Biochemist: The target is a RidA family protein from Hyphomicrobiales.

Target sequence: MTGQAKVDDTLLADAAYLPGQVANLTRGASVTAQTNEILERINDMLLREGTDKSEIILANIWLRDLASFEEMNRVWGAWMPDGGTPRRATFEDKNLPPMCAVRIDVAASRKSGGRQIF

Starting minibinder sequence: MKLTPRRVKVIVVDPRGRRKVVYVNAYVDEDGDVIVPEDGFKDEEVKEIVKNQPPYYVIEEVGDEVILTLYLLPQ

Folding the sequences together gives this model.
Amino acid sequence: MTGQAKVDDTLLADAAYLPGQVANLTRGASVTAQTNEILERINDMLLREGTDKSEIILANIWLRDLASFEEMNRVWGAWMPDGGTPRRATFEDKNLPPMCAVRIDVAASRKSGGRQIF
Amino acid sequence: MKLTPRRVKVIVVDPRGRRKVVYVNAYVDEDGDVIVPEDGFKDEEVKEIVKNQPPYYVIEEVGDEVILTLYLLPQ
Repeated sequence: MTGQAKVDDTLLADAAYLPGQVANLTRGASVTAQTNEILERINDMLLREGTDKSEIILANIWLRDLASFEEMNRVWGAWMPDGGTPRRATFEDKNLPPMCAVRIDVAASRKSGGRQIF
Repeated sequence: MKLTPRRVKVIVVDPRGRRKVVYVNAYVDEDGDVIVPEDGFKDEEVKEIVKNQPPYYVIEEVGDEVILTLYLLPQ
């Protein structure tokens, strides 16, 4: 994977960085349910920033238990648009908030239309 | 799912350019993405720094070494 992980510093300087997201409504539910809630919220937040999930370039995923990786990854893969393959780092963390199994942090590039001055 | 155990060199770069290097016992998946188990970080302080930063990193493979460079953003 040499070279594929590099991201342009200018792109990162202008990126939208969202606060890390955990489930609110589906706390205590399955990893699938929590991941779906989180990704739906991220989608809405990106749209409010003038961008969308196709512009995600980097993500951190935090799991209470790495045994949940395949389940989370299935939901993520179904959610990503075709051809979207942002770099990810996944971390196991037993200290997520109570009943939270998943946290997702994303960075997304901003669309040029959102930054144009007319 | 195929996870290959790897020792990953983690470089943390603060906004002033100062660097701290740690080695983390991790896994690399088929796409070259890094997966860190709970006990992969030996330094809890570094783990907390990573947890409180946005995702701003580069992953490189140089020879048989995987390098994860994390750039801390200013407040």

Structural biologist: Every complex here is modelled, and every binding outcome is predicted from those models rather than measured.

Biochemist: Imagine a binder mutant with G32→Y, P55→V and E60→Q. Originally, G32's backbone hydrogen-bonds to target R87, P55 rests against target L58, A59, N60, D105 and V106, and E60 forms a salt bridge with target K6. How does its affinity compare?

Structural biologist: Predicted affinity is far lower, so the starting design remains our reference. No reliable pose emerges, and the damage can't be assigned to one swap.

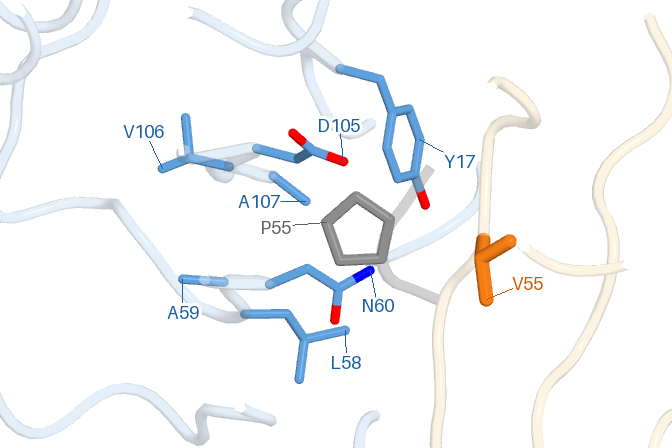
Binder P55→V is overlaid on the earlier pose, with the old side chain gray, the new one orange, and target residues including L58, N60 and D105 blue. In every panel, a dashed line is a polar contact in that particular model; a bond that most other predictions lack is treated as absent in the text.

Biochemist: Do M1→S, V36→I and P55→F disrupt association? Besides that proline's contacts, M1 touches target F69 and E70, while V36 touches target F91 and pairs its backbone with T90 and E92.

Structural biologist: No, predicted association improves, and this becomes the reference. Binder F55 lies against target N60, W62 and F91, S1 hydrogen-bonds to target E70, and I36 preserves the strand pairing. Binder L3 and P37 also gain contact with target F69 and L66, respectively. A ring beside aromatic partners plausibly helps, though no swap is isolated.

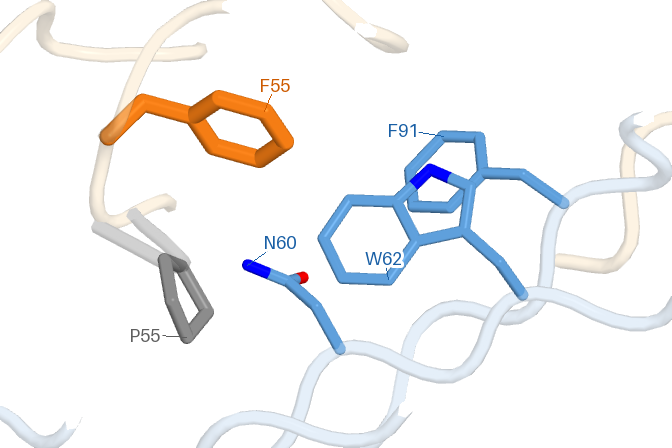
Binder P55→F is shown on the new pose with target N60, W62 and F91.

Biochemist: True or false: E38→P, F55→L and Y57→A strengthen binding. E38 touches target E92 and K94, and F55 meets that aromatic patch. Y57 spreads across target L58, N60 and R87 to A89, hydrogen-bonding to the target's backbone.

Structural biologist: False; predicted binding is much weaker, and the reference stays. There is no dependable pose, but removing two rings while constraining a loop could be costly.

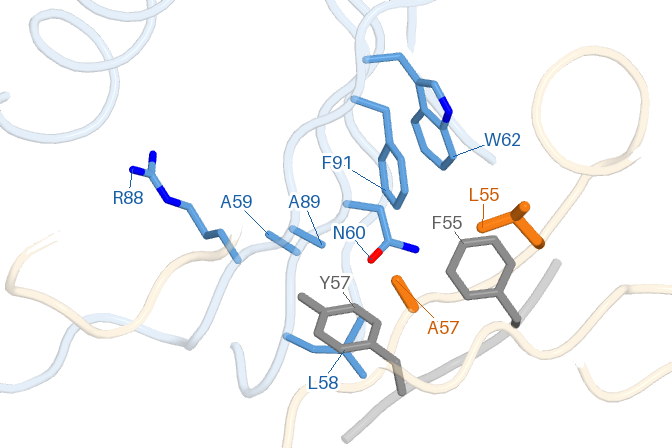
Binder Y57→A and F55→L appear with target L58, N60, W62, A89 and F91.

Biochemist: I'm curious whether I35→V, V50→I and L73→K hold the target more firmly. I35 contacts target L66, F69 and T90, helical V50 meets target W62 and F91, and L73 touches target Y17.

Structural biologist: No, less firmly in the prediction, so we keep the reference. All three positions retain their partners, so the contacts don't explain the decline.

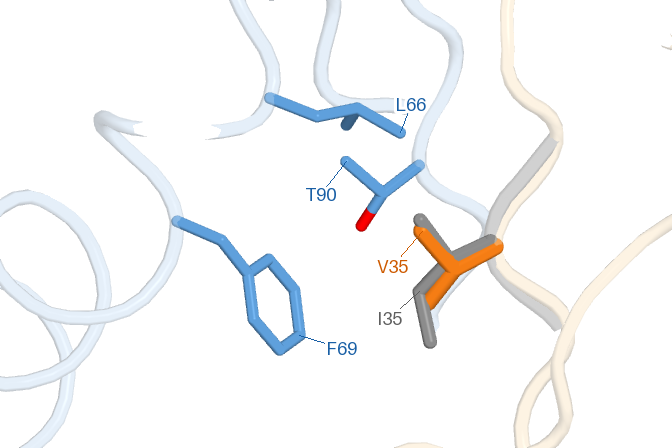
Binder I35→V appears with target L66, F69 and T90.

Biochemist: Picture G32→D, V50→W and V62→F. G32 and V62 only graze target R87 and M1, respectively, while V50 touches target F91 and bonds through its backbone to target W62. Where does affinity land?

Structural biologist: It is predicted to fall far below the reference, which stands. Binder D32 gains a salt bridge to target R88, and W50 a hydrogen bond to target N60. However, binder S1, L3 and D31 lose contacts, suggesting that the larger side chains shift the fit.

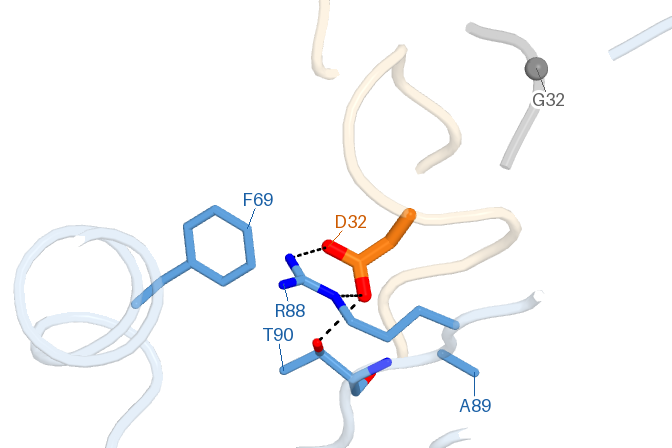
Binder G32→D is shown on the new pose with target F69, R88, A89 and T90.

Biochemist: Do S1→L, I35→P and I59→M disrupt association? S1 bonds to target E70, I35 sits against target L66, F69 and T90, and I59 touches target R87.

Structural biologist: Yes, severely in the prediction, and none is kept. The model finds no convincing arrangement. Proline may distort the binder strand that pairs with the target, though the other swaps could contribute.

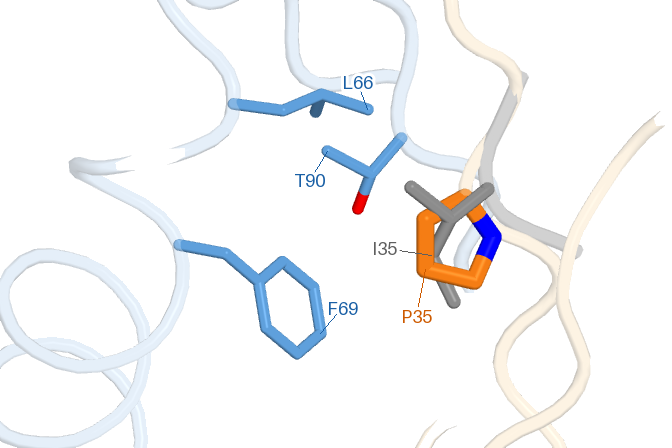
Binder I35→P appears with target L66, F69 and T90.

Biochemist: True or false: E38→Q with I59→M strengthens binding. E38 touches target E92 and K94 near the similarly charged D93, and I59 leans on target R87.

Structural biologist: False; computed binding weakens, and the reference holds. Binder Q38 removes the like-charge pairing and bonds to target K94's backbone, while M59 still meets target R87. Binder P37 loses contact with target L66, but the cause is unclear.

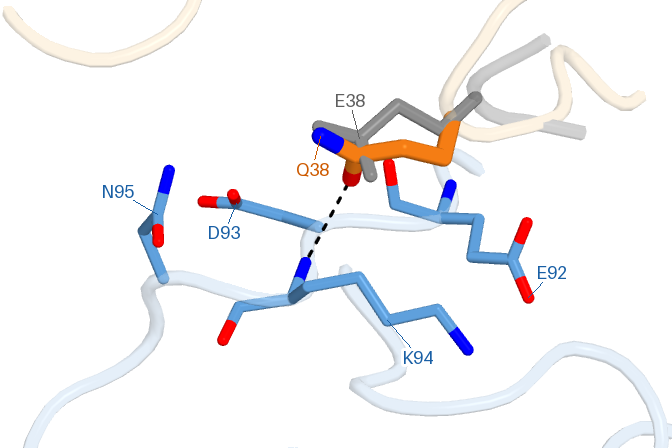
Binder E38→Q appears with target E92, D93, K94 and N95.

Biochemist: I wonder whether I36→M and F41→Y give a firmer hold. I36 pairs with target T90 and E92 and touches F91, which binder F41 only brushes.

Structural biologist: No, the predicted hold is much looser, so both are dropped. M36 keeps those contacts and Y41 settles against target F91, while binder Y57 loses target N60. These small changes don't account for so large a decline.

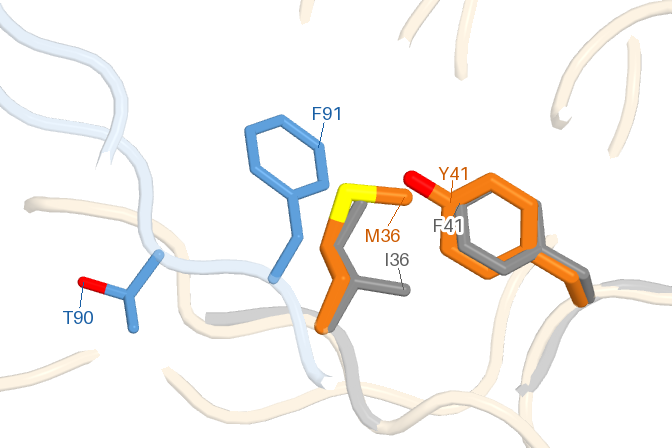
Binder I36→M and F41→Y appear with target T90 and F91.

Biochemist: Suppose the only swaps are E38→P and V50→A. E38's backbone bonds to target E92, and V50 contacts target W62 and F91. How does affinity compare?

Structural biologist: Expected affinity is far lower, leaving the reference in place. With no trustworthy pose, I can only infer that proline disturbs the backbone bond or alanine leaves target F91 less covered.

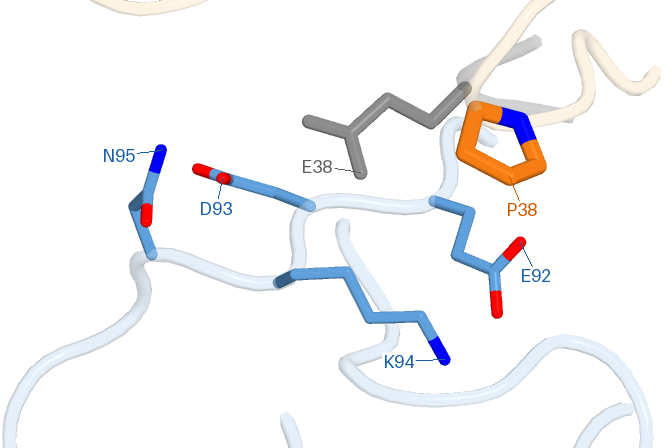
Binder E38→P appears with target E92, D93, K94 and N95.

Biochemist: Is association disrupted by D33→Q and I36→Q? D33 forms a salt bridge with target R87 and bonds to R88's backbone. I36 lies in the paired strand against target F91.

Structural biologist: Yes, predicted association suffers greatly, and the reference stays. The binder has no clear placement. Losing an acid beside arginines and putting a polar group against an aromatic ring are both plausible costs.

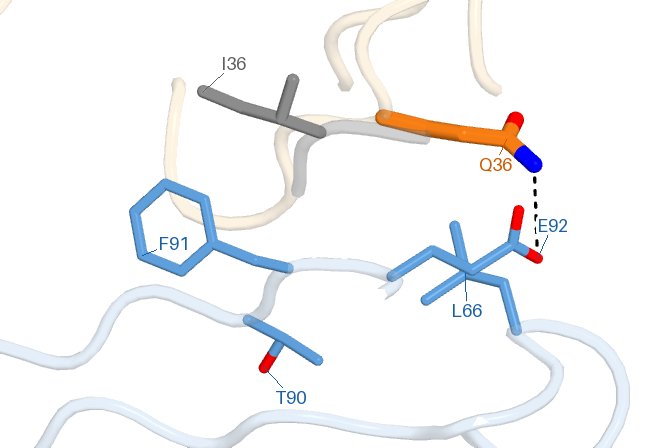
Binder I36→Q appears with target L66, T90, F91 and E92.

Biochemist: True or false: K51→L and Y57→S strengthen binding. Helical K51 forms a salt bridge with target D93. Y57 covers target L58, N60 and R87 to A89, bonding to the backbone of target A59, R87 and A89.

Structural biologist: True, predicted binding improves, making this the reference. Binder L51 still touches target D93, and S57 and F55's backbone hydrogen-bond to target N60. Binder V34 gains backbone pairing with target R88, and D33's salt bridge moves from target R87 to R88. The smaller serine may let the strands pair further, but the swaps share the credit.

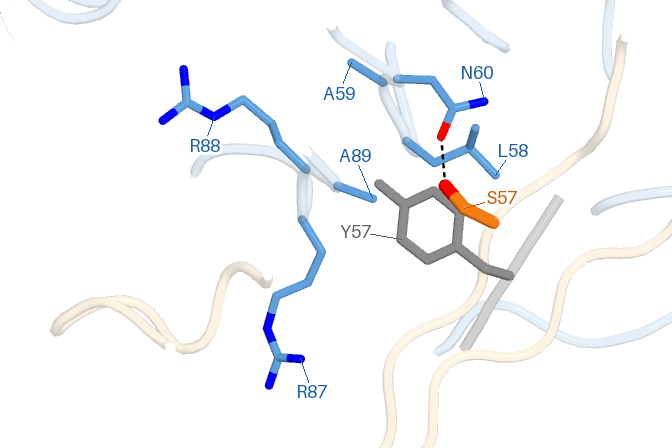
Binder Y57→S appears with target L58 to N60 and R87 to A89.

Biochemist: I'd like to know whether S1→P, E38→D and P54→E tighten the hold. S1's backbone bonds to target E70, E38 touches target E92 and K94, and P54 meets target Y17.

Structural biologist: No, the modelled hold is about as firm, so the reference remains. Binder P1 touches target E70 without that bond, while D38 and E54 keep those partners. These loop positions seem tolerant.

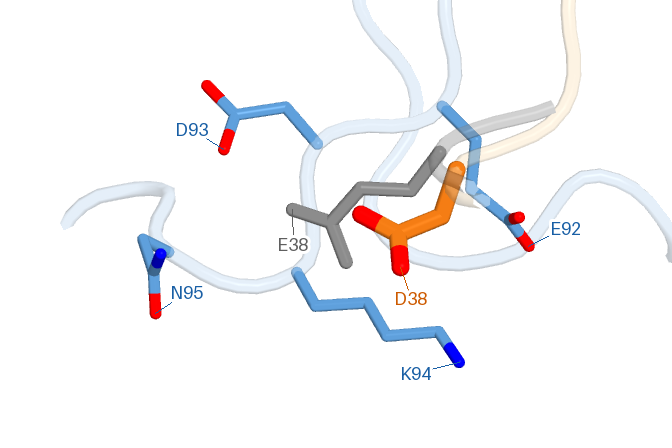
Binder E38→D appears with target E92, D93, K94 and N95.

Biochemist: Imagine I59→T, Y71→E and L73→R, replacing residues that touch target R87, L12 and Y17, respectively. What happens to affinity?

Structural biologist: Predicted affinity is comparable, and the reference is unchanged. Binder T59 makes only glancing contact, E71 leaves target L12 and lies near the acidic D9, and R73 keeps target Y17. Binder D33's salt bridge returns to target R87, and V34 loses its pairing with target R88, so that extra pairing seems dispensable.

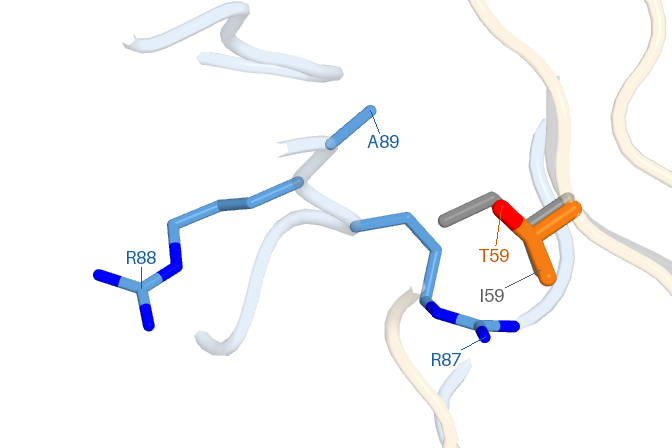
Binder I59→T appears with target R87, R88 and A89.

Biochemist: Do I35→L, E38→L and L51→R disrupt association? I35 meets target L66, F69 and T90, E38 meets target E92 and K94, and L51 contacts target D93 and R103.

Structural biologist: No, computed association is essentially unaffected, and we retain the reference. Binder L35 still covers target L66 and F69, and L38 keeps the backbone bond to target E92, suggesting that this position needs no charge. Binder R51 forms a salt bridge with target D93, without a net gain for the mutant.

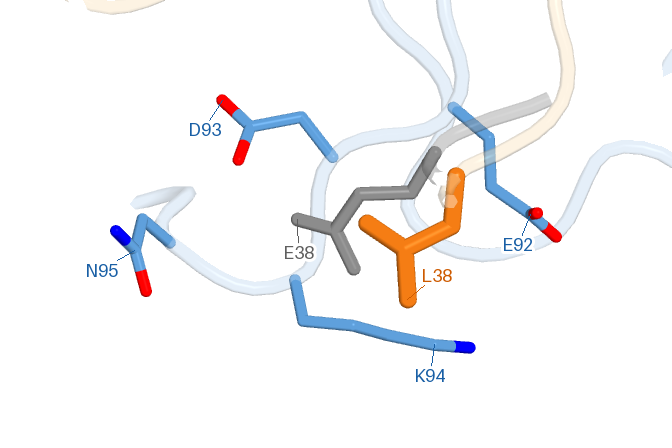
Binder E38→L appears with target E92, D93, K94 and N95.

Biochemist: True or false: V34→I, L51→Q and P54→E strengthen binding. V34 pairs with target R88 and T90, L51 contacts target D93 and R103, and P54 touches target Y17.

Structural biologist: False; predicted binding hardly changes, so the reference stands. Binder Q51 adds hydrogen bonds to target D93 and N95, and E54 stays against target Y17. Binder I34 preserves the pairing, probably because those bonds use only its backbone.

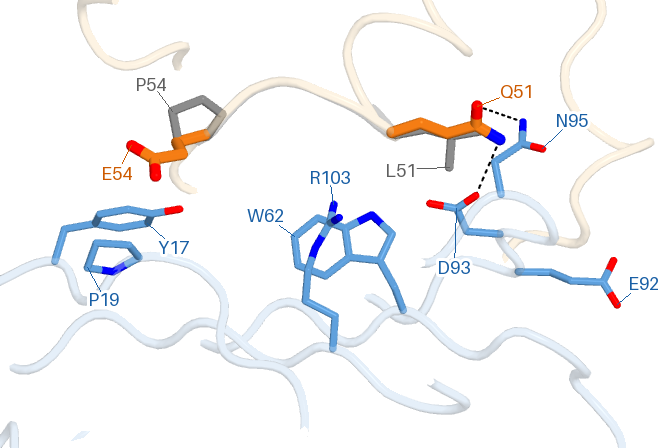
Binder L51→Q and P54→E appear with target Y17, D93, N95 and R103.

Biochemist: I'm curious whether D29→F, P37→V and E38→D secure the target more firmly. D29 skims target F69 and R88, P37 rests on target L66, and E38 contacts target E92 and K94.

Structural biologist: No, less firmly by prediction, and none carries forward. Binder F29 reaches target F69, but V37 makes only faint contact, D38 has no lasting partner, and S1 and L3 lose contacts. Aspartate at 38 is tolerated in an earlier mutant, so the accompanying swaps may be responsible, perhaps by loosening the loop.

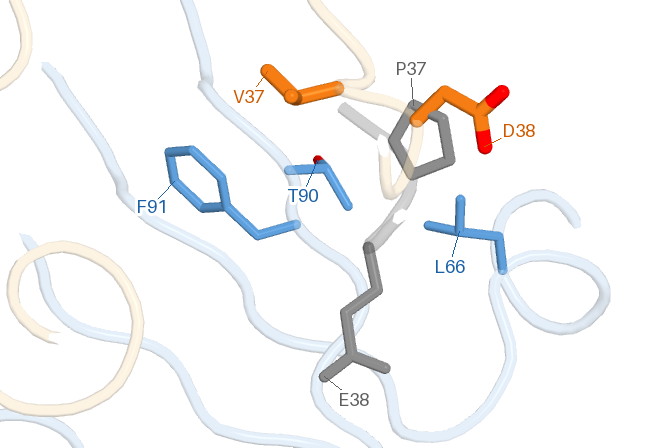
Binder E38→D and P37→V are shown on the new pose with target L66, T90 and F91.

Biochemist: Consider a mutant with E38→Q and Y71→F. E38 lies against target E92 and K94, and Y71 against target L12. How does affinity compare?

Structural biologist: Expected affinity is roughly unchanged, and the reference stays. Binder Q38 keeps the backbone bond to target E92, and F71 still touches target L12. This hints that I59→M causes the earlier decline with E38→Q, although the background differs.

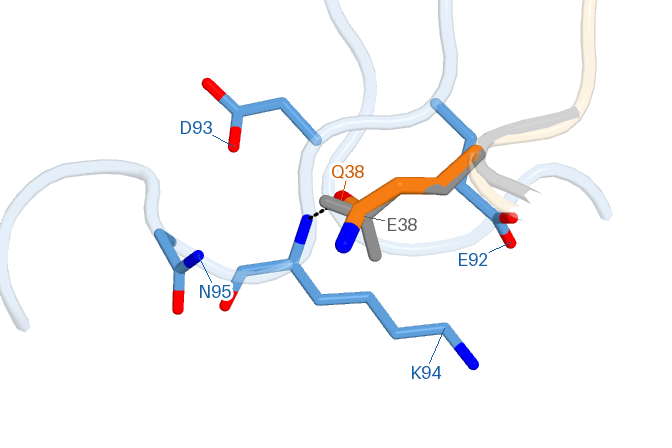
Binder E38→Q is drawn beside target E92, D93, K94 and N95.

Biochemist: Do V58→I and Y71→H disrupt association? These strand residues touch target V7 and L12, respectively.

Structural biologist: No, predicted association is about the same, so neither is adopted. Binder I58 keeps target V7, while H71 has no consistent partner. Again, position 71's contact appears optional.

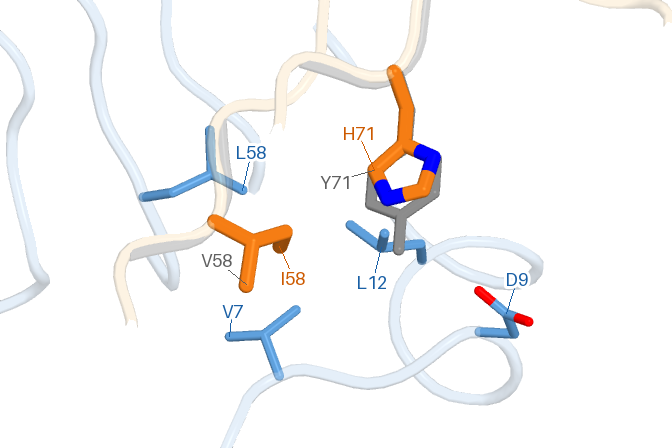
Binder V58→I and Y71→H appear with target V7, D9, L12 and L58.

Biochemist: True or false: S1→Q and D33→R strengthen binding. S1's backbone bonds to target E70, and D33 has a salt bridge and a hydrogen bond with target R88.

Structural biologist: False; modelled binding is far weaker, and the reference holds. Binder Q1 scarcely reaches target E70. Binder R33 hydrogen-bonds to target N73 but puts positive charge beside target R88. Repulsion is a likely contributor, though that swap isn't isolated.

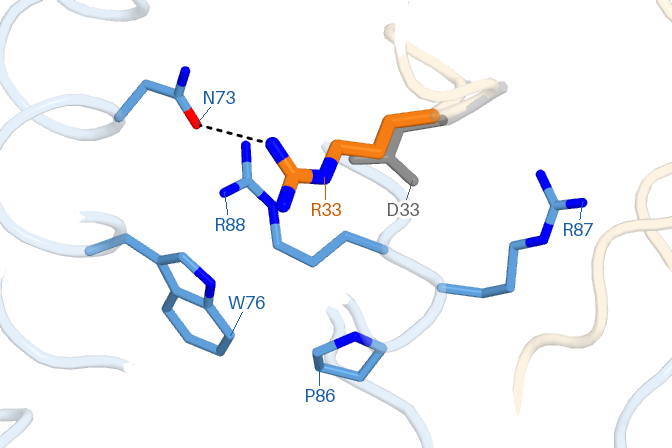
Binder D33→R appears with target N73, R87 and R88.

Biochemist: Which design is best overall?

Structural biologist: The one carrying M1→S, V36→I, K51→L, P55→F and Y57→S. It is predicted to bind far better than the start, with a confidently modelled interface.

Final sequence: SKLTPRRVKVIVVDPRGRRKVVYVNAYVDEDGDVIIPEDGFKDEEVKEIVLNQPFYSVIEEVGDEVILTLYLLPQ

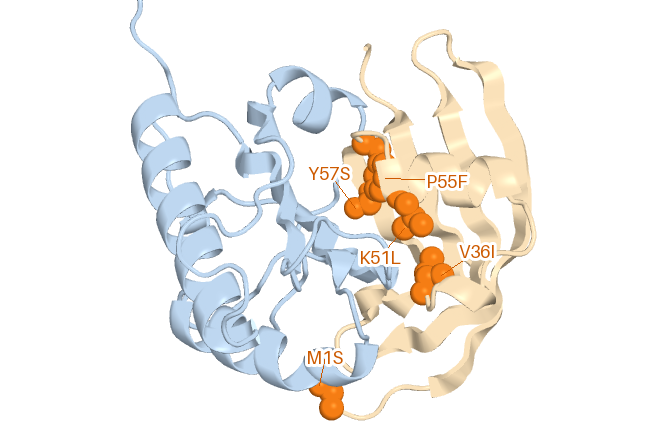
The whole final complex shows the target in pale blue and the binder in pale orange, with side chains that differ from the start as orange spheres.

Biochemist: What does this target want from a binder?

Structural biologist: The predictions favor a binder strand whose positions 34 and 36 pair with the target backbone at R88, T90 and E92. Branched hydrophobic side chains suit it, with isoleucine or leucine at 35 against target L66 and F69, and isoleucine at 36 against target F91. On either side, they favor aspartate at 33 near the target's arginines and proline at 37 against target L66.

They also favor binder F55 against target W62 and F91, valine at 50 nearby, and a small polar serine at 57 bonding to target N60. Binder Y56 covers target L12, Y17, L58 and A107, though no swap tests it. Binder positions 38, 51, 54 and 71 accept varied side chains.

Mutants with proline at 35 or 38, methionine or glutamine at 36, a replacement for V50, or no acid at 33 are all predicted to bind more weakly. Because the swaps always come in groups, those warnings are inferences about the individual positions.